The surface that the binder covered on the target, a SprT-like domain-containing protein from Pseudomonadota, was a largely nonpolar patch of helices and connecting loops. The binder was a 66-residue minibinder. All structures and binding outcomes described here came from computation, and none was measured.

Target sequence: MAPHSVKPNLRDFQRAKFYRFEEAVIQRHPLNQLLSLDQCRVLAHKYNATVLVKDGRGRRHAGASYEDNLITLPRWSRQTTIVLHEVAHTLVDSQYYPHHGAEFAGALIGLLSRESIGTVESNTGAMLAARLKIDLGWICSDAFSQRNKMLR

Starting binder sequence: MSSNLKDPASAKRAAEEIYREARRQGIDLETFKFMAALQFLKNGPTPEEMKIAHRAIKEVDREARR

At the start, Phe34, Leu38 and Leu41 of the binder's second helix lay against target Ala129, Ile134, Ile109 and Ser113. Its third helix set Pro47, Met50, His54 and Ile57 against target Asp142, Cys140 and Leu136. Each variant was built on the best design so far and compared with it.

The first variant changed methionine 35 to glutamine in the second helix, where the methionine had grazed target Val120. After this edit, the binder was predicted to bind more loosely. No reliable pose emerged, so a penalty for placing a polar amide beside valine remained only a possibility.

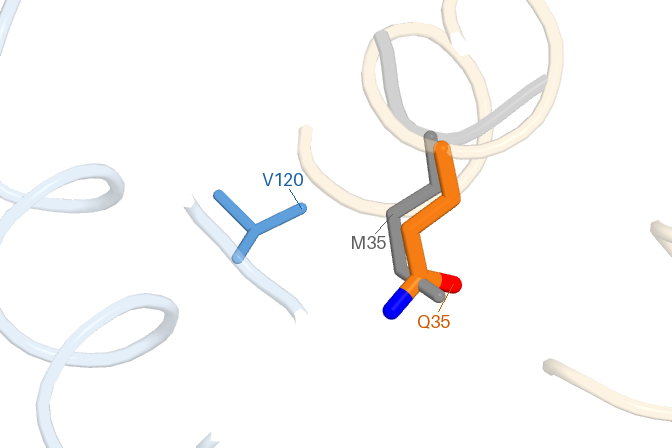
Methionine 35 to glutamine is laid onto the earlier pose near target Val120, with the old side chain gray, the new one orange and target residues blue. Only one of the repeated predictions is pictured each time, with dashes for its possible hydrogen bonds; the description keeps to bonds found in a majority of the models.

The next edit was threonine 31 to isoleucine, at a second-helix position in faint contact with target Ala130. Following it, the target was predicted to be bound less well than by the starting design. Isoleucine offered more nonpolar surface, but the complex was too uncertain to show why that did not help.

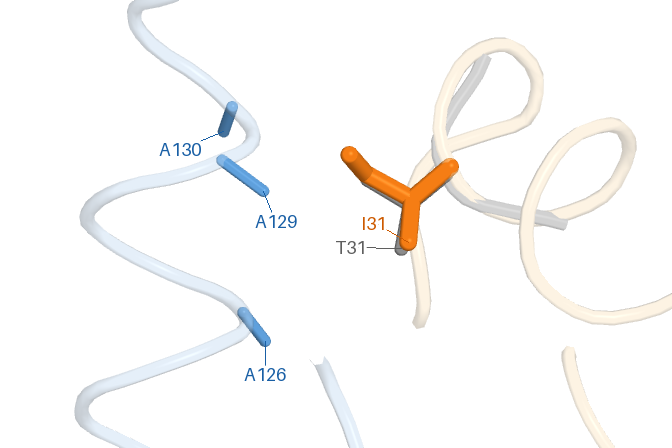
Threonine 31 to isoleucine is overlaid on the earlier pose beside target Ala126, Ala129 and Ala130.

One variant combined leucine 38 to tyrosine, methionine 50 to tyrosine and lysine 58 to phenylalanine. Leu38 had rested on target Ile109, while in the third helix Met50 had met target Cys140 and Lys58 had brushed Leu136. When these edits were applied, contact with the target was expected to weaken. The binder could not be placed with confidence. The aromatic rings may have crowded the interface, though none was tested alone.

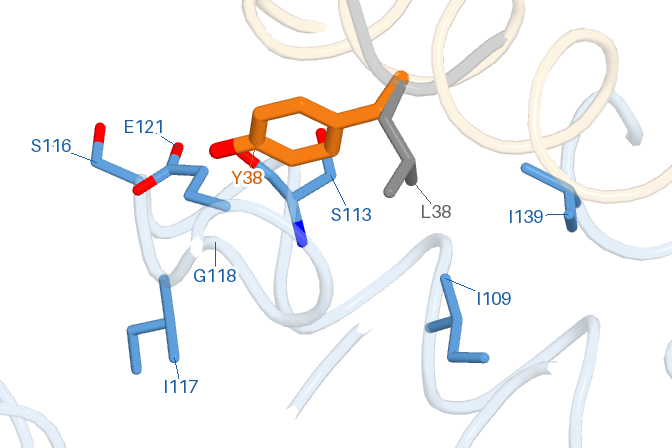
Leucine 38 to tyrosine is shown on the earlier pose among target residues including Ile109, Ser113 and Glu121.

Changing isoleucine 57 to valine shortened a third-helix side chain that had leaned on target Leu136. Once this edit was made, the modelled grip was looser than that of the starting design. There was no dependable pose, but valine, one carbon smaller, may have fallen short of the leucine.

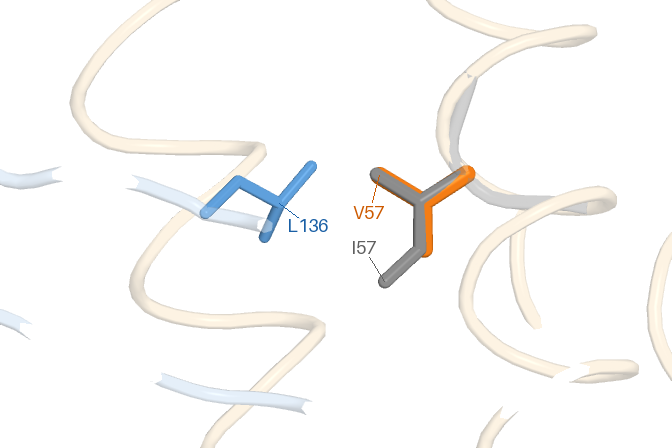
Isoleucine 57 to valine is laid onto the earlier pose next to target Leu136.

Phenylalanine 34 to alanine, proline 47 to arginine and histidine 54 to arginine came together. Phe34 had covered target Ala129 and Ile134, Pro47 had met Asp142, and His54 had lain on Leu136 and Cys140. For the complex, this was computed to be an affinity-reducing change. Its geometry was unresolved. Lost nonpolar bulk and added charge were both plausible causes and could not be separated.

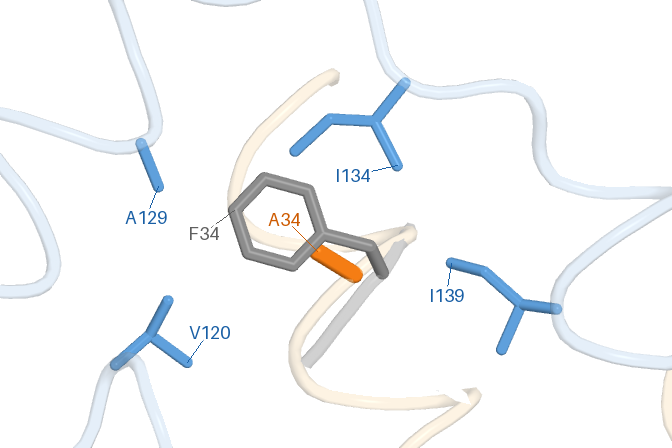
Phenylalanine 34 to alanine is overlaid on the earlier pose with target Val120, Ala129, Ile134 and Ile139.

Another variant joined lysine 33 to asparagine with methionine 35 to tryptophan and histidine 54 to phenylalanine. Lys33 and Met35, in the second helix, had only skimmed target Leu136 and Val120 respectively, whereas His54 had sat against Leu136 and Cys140. After these edits, predicted binding was looser. No trustworthy pose was available to show which edit was responsible.

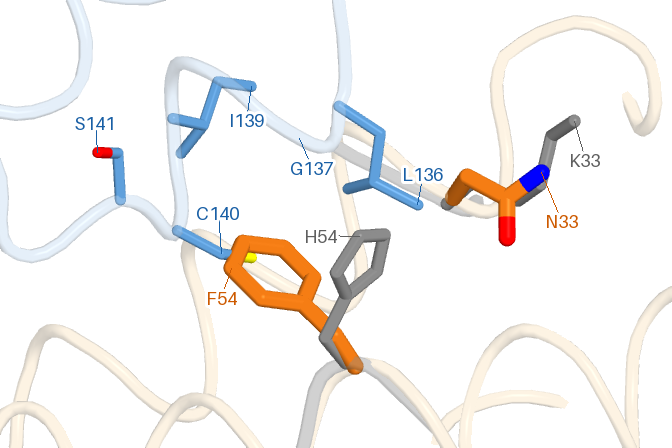
Histidine 54 to phenylalanine and lysine 33 to asparagine appear on the earlier pose near target Leu136, Ile139 and Cys140.

The edit of proline 45 to alanine fell in the loop between the second and third helices, where the proline had made no lasting contact with the target. Following it, the target was predicted to be bound far better, and this variant became the best design so far. Ala45 made no lasting contact either, but the pose shifted. Binder Gln25 gained a hydrogen bond to target Asn123, binder Thr31 met target Met127, and binder Phe34 reached target Ala126. Because proline restricts the backbone, its removal may have let the helices settle more favorably.

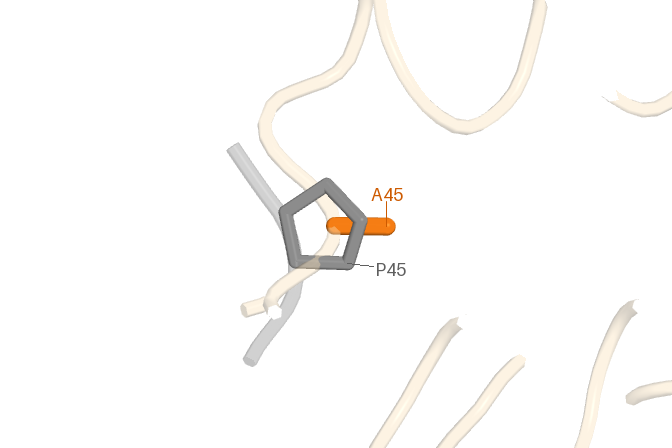
Proline 45 to alanine is shown with the old binder laid onto the new pose and no target residue close enough to draw.

With Ala45 carried forward, threonine 31 to valine, lysine 33 to phenylalanine and phenylalanine 34 to methionine were made together. Thr31 had touched target Ala126 and Met127, Lys33 had lain along Leu136, and Phe34 had nestled among Ala126, Ala129, Ala130, Ile134, Leu136 and Ile139. When the edits were applied, binding was expected to weaken greatly. No clear pose resulted. Reshaping these neighbors at once probably disturbed the fit of the second helix.

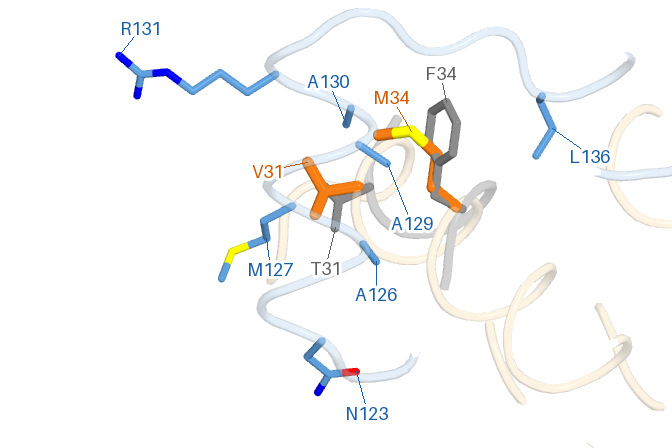
Phenylalanine 34 to methionine and threonine 31 to valine are overlaid on the earlier pose near target Ala126, Met127, Ala130 and Leu136.

Methionine 35 to glutamine was then tried in the Ala45 design, where the methionine lightly touched target Asn123 and Ala126. Once it was made, the modelled grip was far looser than that of the best design so far. Gln35 found no steady partner, and binder Thr31 lost its contact with target Ala126. In this setting the amide apparently offered nothing to replace the methionine.

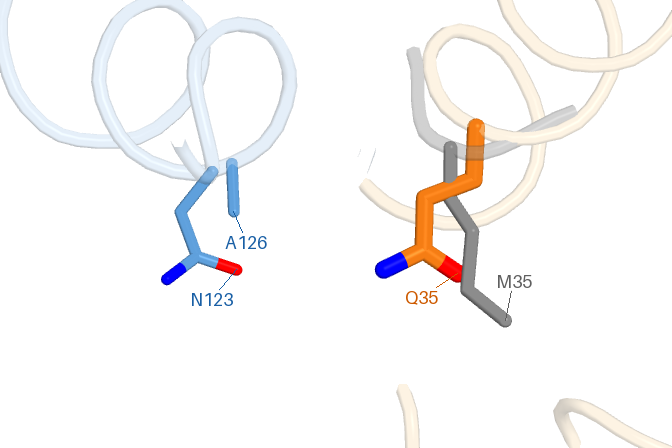
Methionine 35 to glutamine is shown with target Asn123 and Ala126.

Changing isoleucine 27 to phenylalanine enlarged a binder loop residue that had just reached target Asn123. For the complex, this was computed to be a strongly affinity-reducing change. Yet the ring lay against target Asn123 and Met127, and binder Met35 gained packing with target Ala126. These added contacts did not explain the loss.

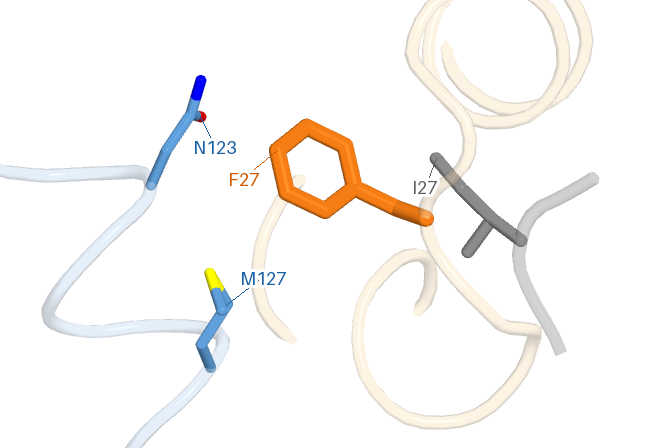
Isoleucine 27 to phenylalanine is shown beside target Asn123 and Met127.

The next variant combined leucine 5 to valine, phenylalanine 34 to isoleucine and methionine 35 to glutamine. Leu5, in a loop, had no regular target contact, Phe34 had occupied the nonpolar patch around target Ala126, Ile134 and Ile139, and Met35 had grazed Asn123 and Ala126. After these edits, the binder was predicted to bind more tightly, and all three were kept.

Ile34 packed against target Val120, Ile134 and Ile139, while Gln35 lay on Val120 and hydrogen-bonded to its backbone. Binder Leu38 regained target Ile109 and made a backbone hydrogen bond to Ser113, and binder Leu41 met target Gly110. The bond from binder Gln25 to target Asn123 was lost, as was the packing of binder Thr31 on Ala126 and Met127. The smaller residue at 34 may have seated the helix so that glutamine could find the partner it lacked alone, although no variant isolated that effect.

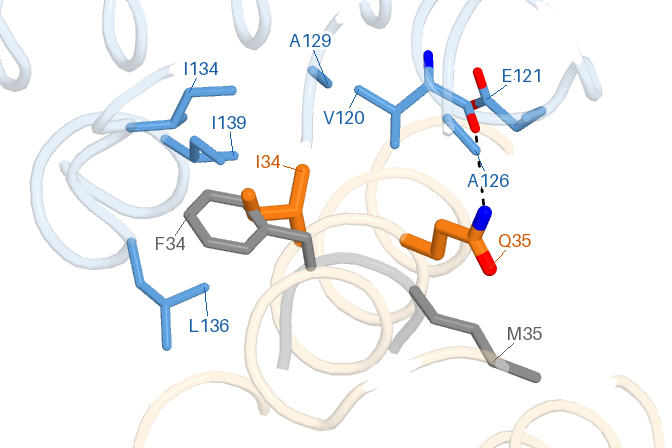
Phenylalanine 34 to isoleucine and methionine 35 to glutamine are shown among target residues including Val120, Ile134 and Ile139.

On this new background, histidine 54 to leucine replaced the third-helix ring that rested on target Leu136 and Cys140. Following the edit, the target was predicted to be bound far less well. The pose was uncertain, but the result suggested that histidine's shape or polarity mattered even beside nonpolar partners.

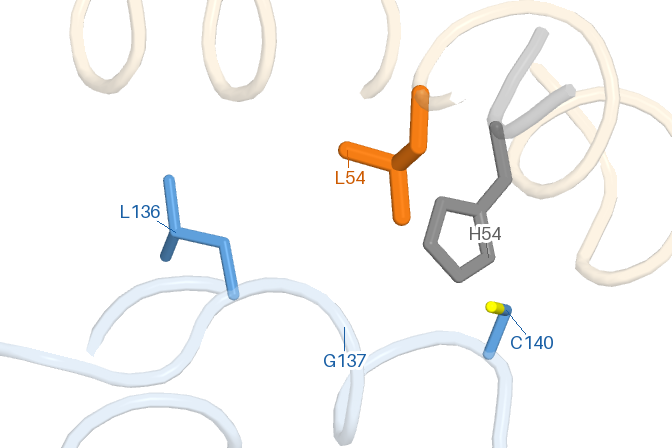
Histidine 54 to leucine is shown with target Leu136, Gly137 and Cys140.

Lysine 42 to glutamine removed a charge from the second helix, where the lysine had marginal contact with target Ser113. When it was applied, binding was expected to persist about unchanged, and the edit was not kept. Gln42 formed a hydrogen bond to target Glu121, while binder Gln35 lost its packing on target Val120. The gain and the loss may have cancelled.

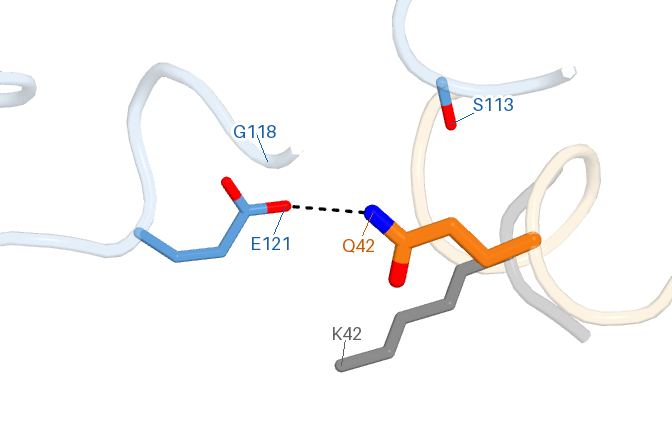
Lysine 42 to glutamine is shown near target Ser113, Gly118 and Glu121.

Isoleucine 27 to phenylalanine was tried again, now in a design where the loop isoleucine had no steady hold on the target. Once it was made, the modelled grip was tighter than that of the best design so far, and the edit was carried forward. Phe27 settled on target Ala126. The ring may have covered surface vacated by binder Thr31 and Phe34, which would explain why the same edit fared differently when they occupied it.

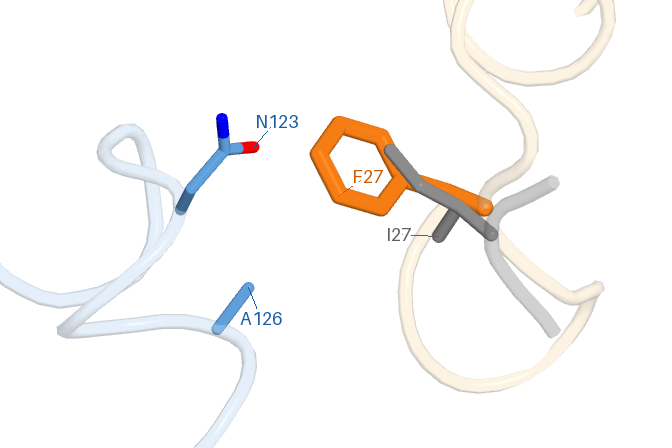
Isoleucine 27 to phenylalanine is shown with target Asn123 and Ala126.

Changing alanine 37 to tyrosine placed an aromatic ring in the second helix, where the alanine's methyl group had sat against target Ile139. For the complex, this was computed to be a strongly affinity-reducing change, and the alanine stayed. The variant's placement on the target remained unclear, but a space that suited a methyl group probably had too little room for tyrosine.

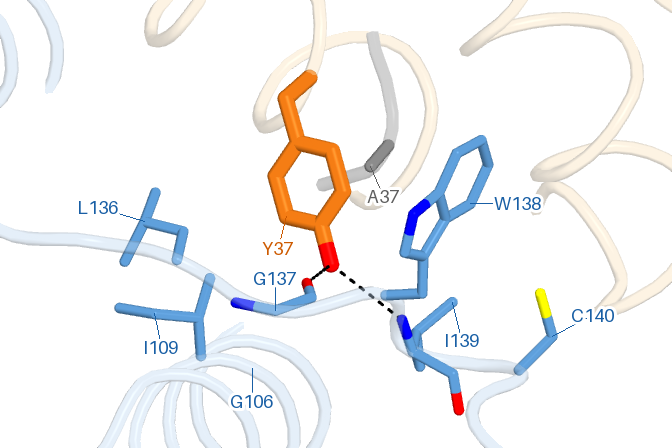
Alanine 37 to tyrosine is shown among target residues including Ile109, Leu136 and Ile139.

Phenylalanine 27 to valine then put a small branched side chain in place of the ring on target Ala126. After this edit, the binder was predicted to bind more loosely than the best design so far. Val27 made no consistent contact, and a backbone hydrogen bond from binder Lys42 to target Ser113 was lost. Like isoleucine in this setting, valine seemed too short to reach the target.

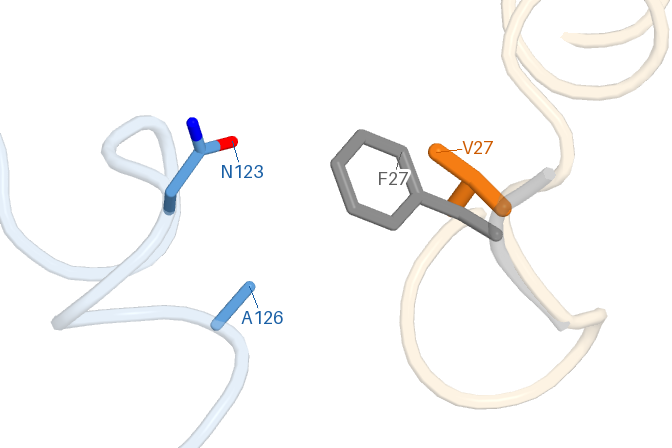
Phenylalanine 27 to valine is shown beside target Asn123 and Ala126.

The best design overall carried leucine 5 to valine, isoleucine 27 to phenylalanine, phenylalanine 34 to isoleucine, methionine 35 to glutamine and proline 45 to alanine. It was predicted to bind far better than the start, with a confidently modelled interface.

Final binder sequence: MSSNVKDPASAKRAAEEIYREARRQGFDLETFKIQAALQFLKNGATPEEMKIAHRAIKEVDREARR

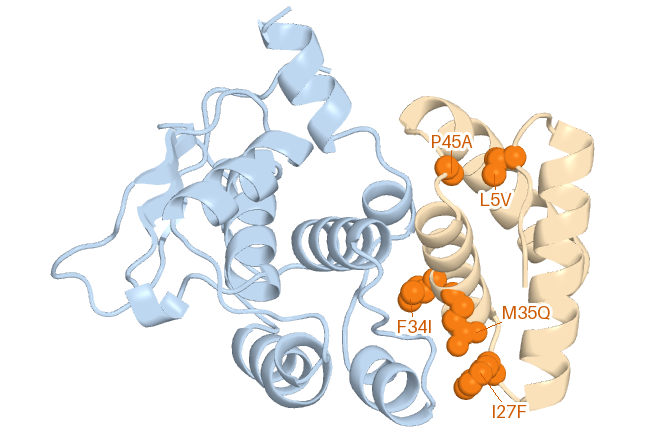
The whole final complex is shown with the target pale blue, the binder pale orange and the side chains that differ from the start as orange spheres.

The predictions favored a second helix that laid compact nonpolar side chains on the target: Ile34 on Val120, Ile134 and Ile139, Ala37 on Ile139, and Leu38 and Leu41 along the target helix bearing Ile109 and Ser113. Hydrogen bonds ran from binder Gln35 to the backbone of target Val120, and from the binder backbone at 38 and 42 to target Ser113. In the third helix, Pro47 met target Phe144, Met50 met Cys140, and His54 covered Leu136 and Cys140. In the binder's loops, alanine was favored over proline at 45, and an aromatic ring at 27 reached target Ala126.

The predictions disfavored a bulky ring at 37, leucine at 54, and valine at 27 or 57. Gln35 and Phe27 were favored only in designs that also carried Ile34 and Val5, so each was best judged together with its neighbors and the pose they produced.